# A minibinder interface with a RelE/ParE family toxin

## The starting interface

The starting design was an 82-residue minibinder modelled against a type II toxin-antitoxin system RelE/ParE family toxin from the Chryseobacterium group. All structures and effects on binding described here were computed, not measured.

Target sequence: MKNRIDFSPFVKTDLKEIKDWYQKINKTLVDRFFKEFENETQLLSQNPLSKEVKYKDCRISYLKNFPFGIHYKYFDSDNSILIIWYLSRIKKS

Starting binder sequence: GSKRYSYEYLVRIIVEDLDDEEEYLAVNFIVESDEPISDEEAKRRALERLENGDFDYEPPDDVNKESFKPKNVVLIMVVQIQ

Predicted starting complex, target first:
């Protein structure tokens, strides 16, 4: 069973920053990052309780090949997941 | 029960790491309140917590938390808890 995935405005900004950063290094990294990110959010959609609560009802899922943790909340009443943020470092332009 | 906070203000603070020429650090806070508060008050509370080292989650382990210098404070989202 899949739960609905919602994204906070932070996530849109974070994804743009990561895309811009990896494009400067290697465009293949952009594709690999988004694939791993999407795969992880799909796994969370199937089992949102797979990670323990870390703070204030938030849970964190870390990507395996990238140094990012996906912070999210699970809303049992709505069968939904809110992806809040995941970026802790932002490259200086 | 009524022990849960009614509102969560999701605030991002961009800090300058004085020892790192290549990156800013984003430190995110959830400011909890039983009543609605202004955007500015939520930001002020998040900044106060940053200054006091009162983090919701562990920041990256290779940074000196004591040398953080806030550059930008943004309120991103309000979540109403029922």
């Amino acid at each position: 069973m899949k739960n609905r995935i919602d994204f906070s405005p932070f996530v849109k900004t974070d994804l743009k920053e990561i895309k811009d950063w990896y494009q400067k290094i290697n465009k293949t990294l952009v594709d690999r990052f988004f694939k791993e990110f999407e795969n992880e959010t799909q796994l969370l959609s199937q089992n949102p309780l797979s990670k323990e609560v870390k703070y204030k009802d938030c849970r964190i899922s870390y990507l395996k090949n990238f140094p990012f943790g996906i912070h999210y909340k699970y809303f049992d009443s709505d069968n939904s997941i809110l992806i809040i943020w995941y970026l802790s470092r932002i490259k200086k332009s | 029960g009524s022990k849960r906070y009614s509102y969560e203000y999701l605030v991002r603070i961009i800090v300058e790491d004085l020892d790192d020429e290549e990156e800013y650090l984003a430190v995110n806070f959830i400011v909890e309140s039983d009543e609605p508060i202004s955007d500015e008050e939520a930001k002020r509370r998040a900044l106060e917590r940053l200054e006091n080292g009162d983090f919701d989650y562990e920041p990256p382990d290779d940074v000196n938390k004591e040398s953080f210098k806030p550059k930008n404070v943004v309120l991103i989202m309000v979540v109403q808890i029922q």

The binder's second strand paired with the target, its Tyr24 and Ala26 forming backbone hydrogen bonds to target Ile90 and Ser88. On the first strand, Leu10 lay against target Ile84 and Trp85, while Arg12 reached the target's helical residues Phe10 and Asp14. Acidic binder residues faced target Arg89 and Lys91 at one end of the interface and target Lys56 at the other.

## The paired strands and the target helix

With V11I, E23Y and D56G, the first candidate was predicted to grip the target far less well than the starting design. Binder Glu23 had formed salt bridges with target Arg89 and Lys91, and binder Asp56 with target Lys56, whereas binder Val11 only grazed target Phe10. Removing these acids may have cost electrostatic attraction, but no reliable pose emerged to test this.

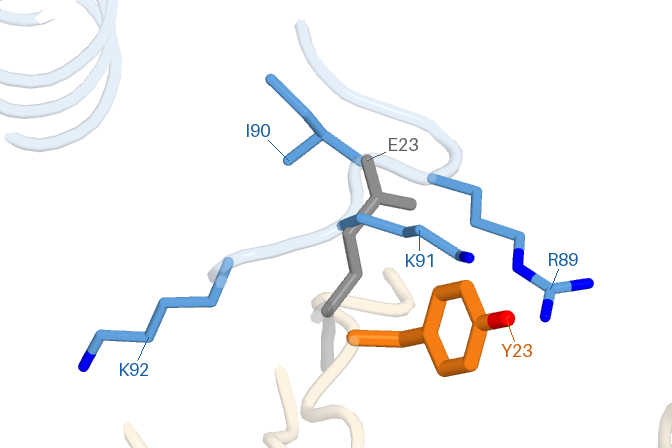
E23Y near target Arg89 and Lys91, with the old side chain in gray, the new one in orange and target residues in blue. Here and below, any dashes link polar atoms that lie close in one sampled model; the text counts only contacts that most of the models share.

For L10M, R12L and N28F, predicted binding got worse, and the binder could not be placed with confidence. Binder Leu10 and Asn28 had both rested on target Trp85, and leucine could not reproduce the salt bridge from binder Arg12 to target Asp14. Altered packing, lost charge or both could have been responsible.

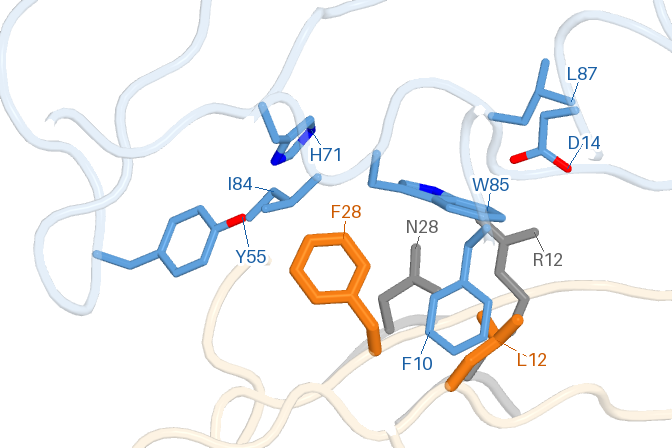
N28F and R12L with target Phe10, Asp14, Ile84 and Trp85.

In this binder, R4Y with R12M reduced predicted binding. Binder position 4 made no lasting contact before or after. Met12 still lay against target Phe10 but lacked the salt bridge to target Asp14, and the pose shifted. Hydrophobic packing thus appeared to replace only part of the arginine's role.

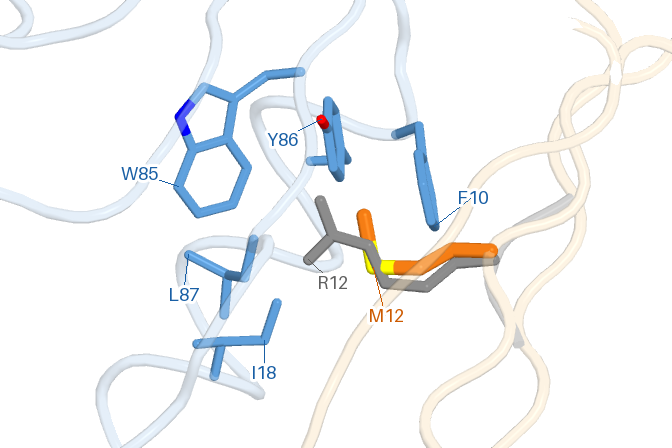
R12M near target Phe10, Trp85 and Leu87, with the old binder laid onto the new pose.

Introducing R12N alone gave much looser modelled binding and left the pose uncertain. This candidate isolated binder Arg12. Asparagine is neutral and short, so it probably could neither cover target Phe10 nor replace the charge pairing with target Asp14.

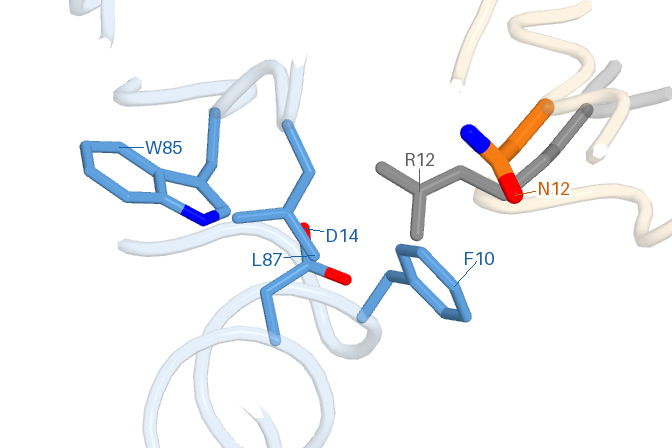
R12N with target Phe10, Asp14, Trp85 and Leu87.

Against the best design so far, still the starting sequence, I30W and Y57L were predicted to make a poorer binder. Binder Ile30 had nestled among target Tyr55, Lys56 and Trp85, and binder Tyr57 against target Tyr55, His71 and Trp85. Enlarging one and shrinking the other may have spoiled their shared fit, although the new arrangement was unresolved.

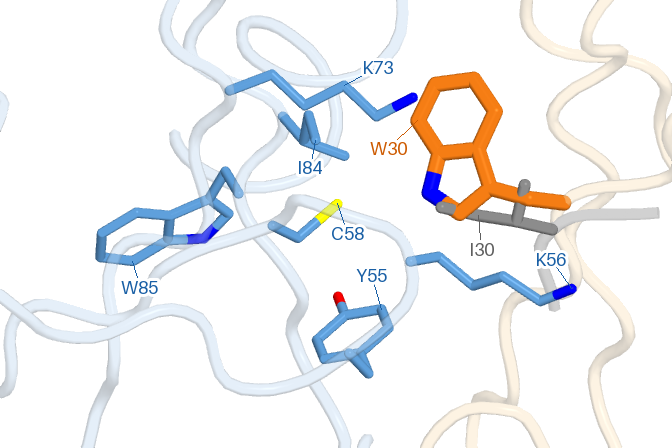
I30W among target Tyr55, Lys56, Cys58 and Trp85.

With R12S, A26S and D62Q, the binder was expected to hold the target far more weakly, and it had no dependable pose. The substitutions removed the charges that had paired with target Asp14 and Arg89, and added a hydroxyl where binder Ala26 had fitted against target Ser88 and Ile90. Given the R12N result, losing the arginine might have been enough.

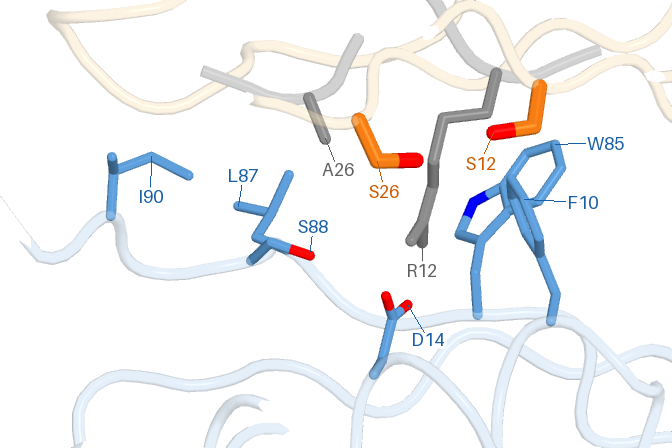
A26S and R12S with target Phe10, Asp14, Ser88 and Ile90.

When it came to L10R, V11R and F29A, computed binding got much worse. Binder Leu10 had covered target Ile84 and Trp85, while binder Val11 and Phe29 had made only marginal contact. A charge on that nonpolar patch, or damage to the binder's own fold, could explain the loss, but the complex was too uncertain to distinguish them.

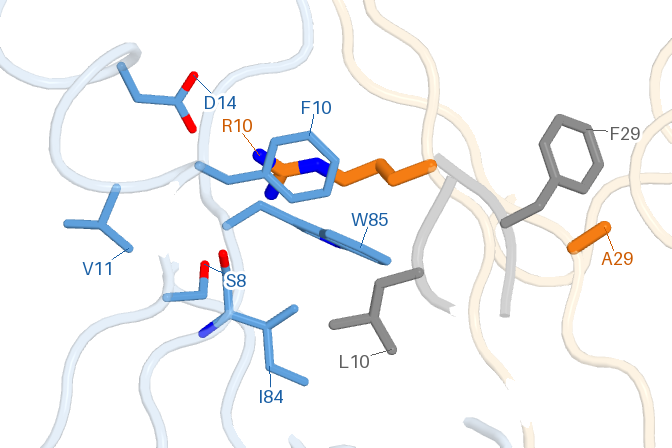
L10R and F29A, laid onto the earlier design's pose, near target Phe10, Ile84 and Trp85.

## The basic loops and the neighbouring surface

Together, E16D and Y24E sharply reduced predicted binding, leaving no credible pose. Binder Glu16 had only brushed target Lys92, whereas binder Tyr24 had lain against that lysine and paired with the backbone of target Ile90. Glutamate could in principle keep the backbone bond, but offered no aromatic face for packing.

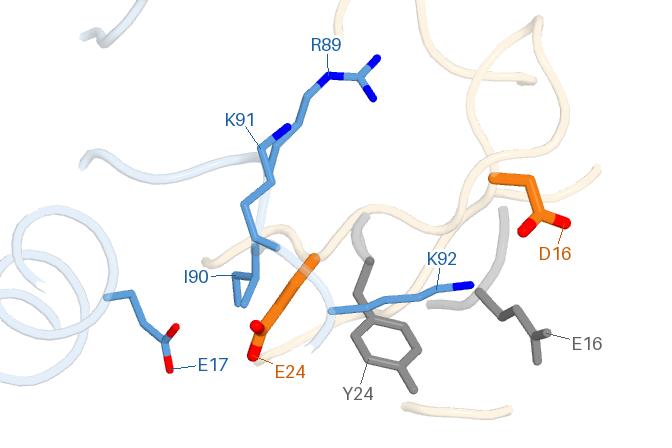
Y24E and E16D, laid onto the earlier design's pose, near target Ile90 and Lys92.

Introducing D56L left modelled binding about steady. Binder Leu56 stayed against target Tyr55 and Lys56 but gave up the aspartate's salt bridge to the lysine. That bridge was apparently dispensable, or offset by changes such as a new one between binder Asp17 and target Arg89. The substitution was not retained.

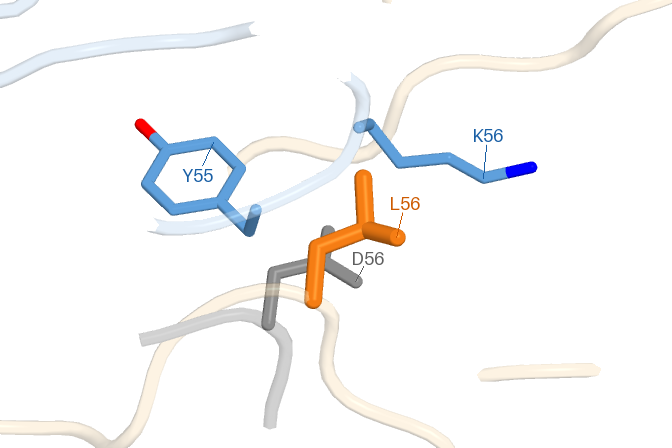
D56L beside target Tyr55 and Lys56.

Against the best design so far, E16D alone was predicted to make a better binder, and it was carried forward. Binder Asp16 formed a salt bridge with target Lys92, which the glutamate had scarcely touched, suggesting that the shorter side chain placed its charge better. Packing around target Pro9 and Phe10 also rearranged. The result pointed to Y24E as the likely liability in the earlier pair.

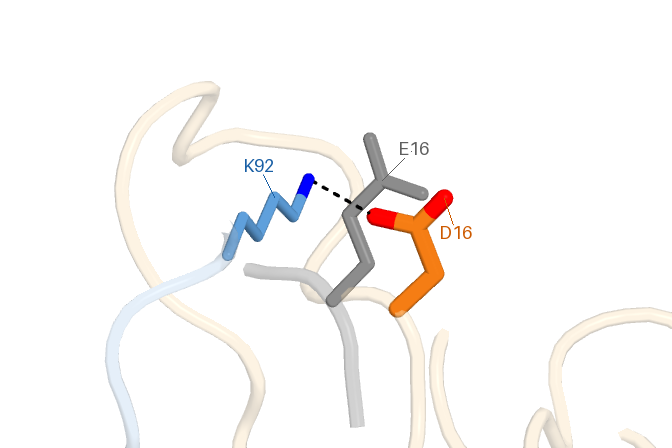
E16D beside target Lys92.

With R12D and E21T, the updated binder was predicted to grip far more weakly, and its placement became unreliable. Binder Glu21 had made only glancing contact with target Lys92. The likelier cause was binder Asp12, which put a negative charge where arginine had paired with target Asp14.

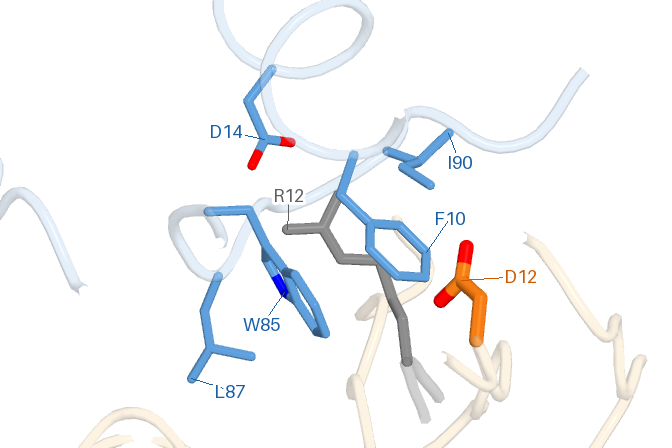
R12D with target Phe10, Asp14 and Leu87.

For Y24W, I30D and M77W, computed binding got much worse. Binder Tyr24 had rested on target Lys92, binder Ile30 on target Tyr55, Lys56 and Trp85, and binder Met77 on target Phe10. Bulky indoles and an acid in a packed site could each have been disruptive, and no trustworthy pose was available to separate them.

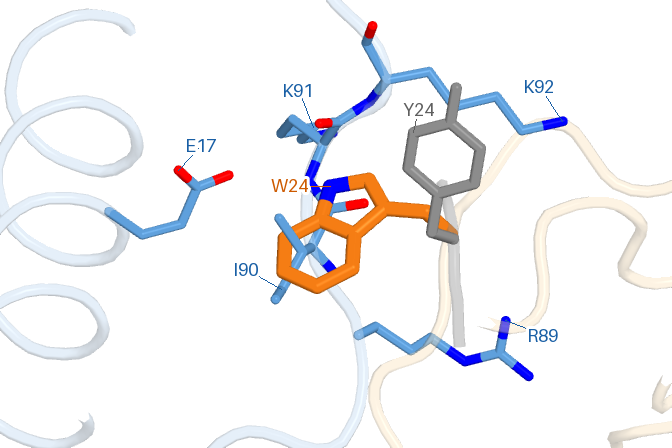
Y24W, laid onto the earlier design's pose, near target Ile90, Lys91 and Lys92.

On its own, R12E greatly reduced predicted binding and gave no well-defined complex. Glutamate has more reach than aspartate, but it likewise reversed the charge facing target Asp14, presumably turning the arginine's attraction into repulsion.

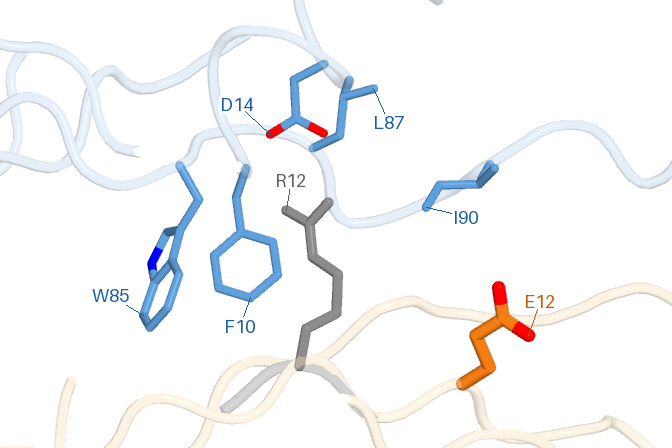
R12E, laid onto the earlier design's pose, near target Phe10 and Asp14.

Introducing V11I, E22W and A26L gave far looser modelled binding, with no settled pose. Binder Val11 had only skimmed target Trp85, while binder Glu22 and Ala26 had bonded to the backbones of target Lys92 and Ser88. Since the alanine also sat against target Ser88 and Ile90, leucine may have wedged the strands apart, though its effect was not isolated.

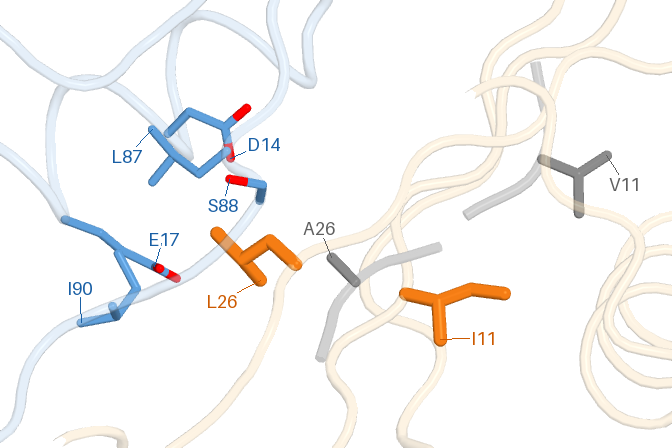
A26L and V11I with target Leu87, Ser88 and Ile90.

Relative to the best design so far, I14V and E32A were predicted to leave a poorer binder. Either residue at binder position 14 merely grazed target Ile90, but binder Ala32 lost the glutamate's packing against target Lys56. That was the more visible change, although an effect of the smaller valine could not be excluded.

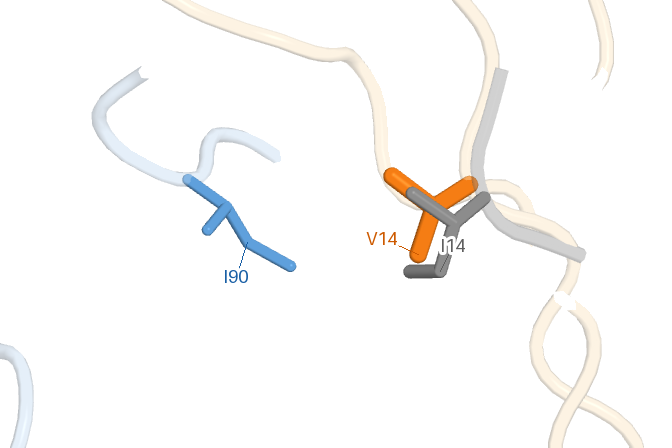
I14V beside target Ile90.

With S6P and E22D, the binder was predicted to grip the target better, and both substitutions were kept. Binder position 6 had no steady contact in either form, and Asp22 preserved the backbone bond to target Lys92. Binder Tyr24 gained packing against target Ile90, and binder Asp62 a backbone hydrogen bond with target Arg89. The substituted residues' own contacts did not explain the gain, which may have reflected more favourable loop conformations.

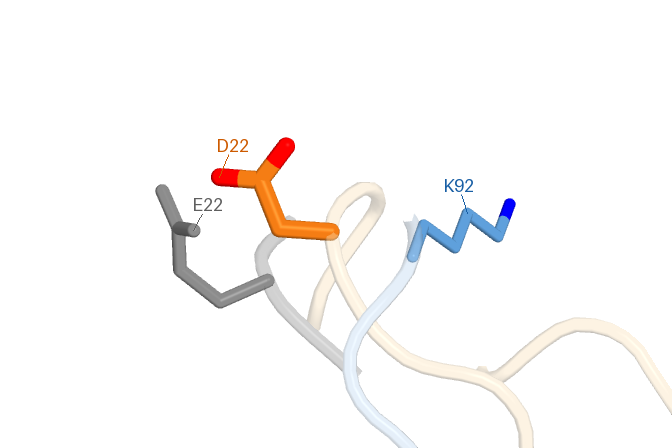
E22D beside target Lys92.

## The aromatic patches

When it came to R12E and V78A, predicted binding got far worse. Binder Glu12 still lay against target Phe10, but the arginine's salt bridge to target Asp14 gave way to a close approach of like charges, and its hydrogen bond to the backbone of target Leu87 disappeared. Binder position 78 remained marginal to target Phe10. These contacts supported the repulsion inferred from R12E alone.

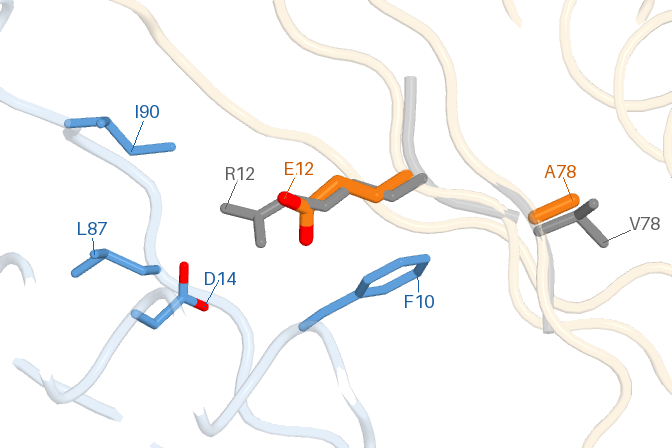
R12E and V78A with target Phe10, Asp14 and Leu87.

In combination, Y57Q, K65P and M77E boosted predicted binding and were carried forward. Binder Gln57 kept the tyrosine's packing against target Tyr55 and Ile60, exchanging contacts with target His71 and Tyr62 for packing and a backbone hydrogen bond with target Tyr86. Binder Glu77 lay on target Phe10 as methionine had, and binder position 65 still made no lasting contact.

Elsewhere, binder Arg4 gained a salt bridge with target Asp57, and binder Leu25 and Val27 settled against target Arg89 and Tyr86. Closer engagement of Tyr86 was a plausible explanation, but no single substitution could be credited.

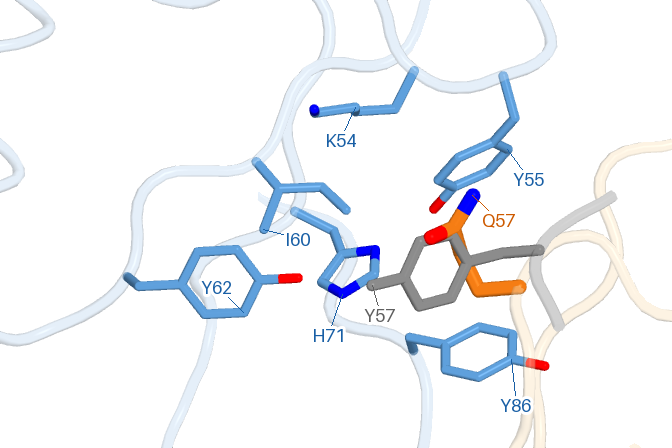
Y57Q among target Tyr55, Ile60, Tyr62, His71 and Tyr86.

Introducing N28P, I30M and P59D gave much looser computed binding. Binder Asn28 had hydrogen-bonded to the backbones of target Ile84 and Trp85 and paired, backbone to backbone, with target Tyr86, whereas Pro28 only rested on target Trp85. Binder Met30 barely reached target Lys56 and Cys58, where isoleucine had packed, and binder Asp59 lost the proline's faint contacts with target Tyr86 and Leu87. Because proline lacks a backbone amide hydrogen, broken strand pairing at position 28 was a likely contributor.

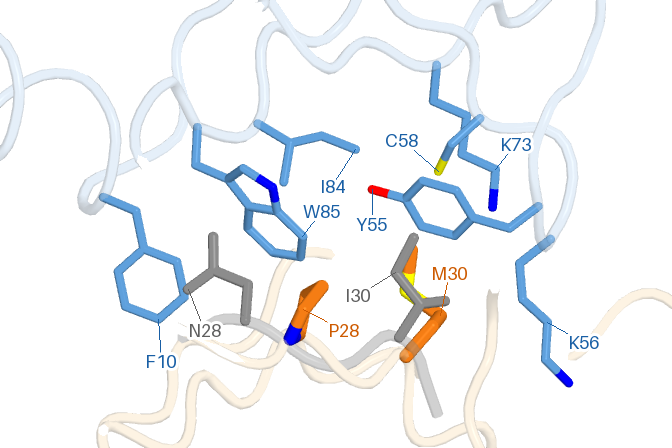
I30M and N28P with target Lys56, Cys58, Ile84 and Trp85.

## The interface as a whole

The best design overall carried S6P, E16D, E22D, Y57Q, K65P and M77E. It was predicted to bind far better than the starting design, with a confidently modelled interface.

Final binder sequence: GSKRYPYEYLVRIIVDDLDDEDEYLAVNFIVESDEPISDEEAKRRALERLENGDFDQEPPDDVNPESFKPKNVVLIEVVQIQ

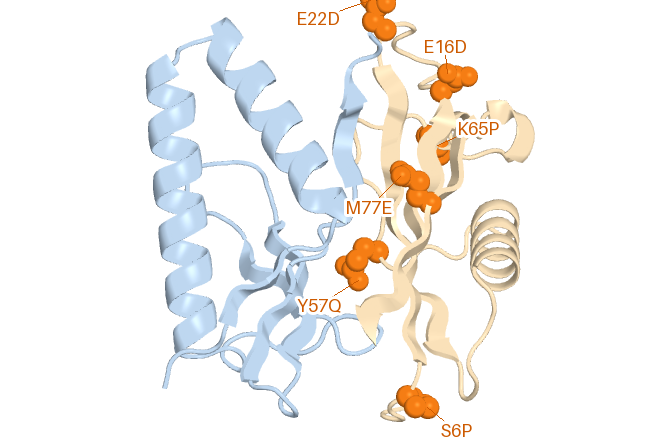
The final complex, with the target in pale blue, the binder in pale orange and side chains that differ from the start as orange spheres.

The predictions favoured a binder strand that paired with target Tyr86, Ser88 and Ile90, using hydrogen-bonding Asn28, small Ala26 and aromatic Tyr24. Hydrophobic binder Leu10 and Ile30 supplied packing alongside. The clearest requirement was binder Arg12, long enough to cover target Phe10 and positively charged to meet target Asp14. Acidic binder residues suited the basic end of the site, with Asp16 facing target Lys92 and Asp17, Glu23 and Asp62 facing target Arg89. Binder position 56 tolerated leucine, and position 57 accommodated glutamine against target Tyr86.

The predictions disfavoured every candidate that replaced binder Arg12, especially with an acidic or short polar residue. Less directly, through combined substitutions, they argued against an acid at binder position 24 or 30, a charge at position 10, added bulk at position 26, and proline within the pairing strand.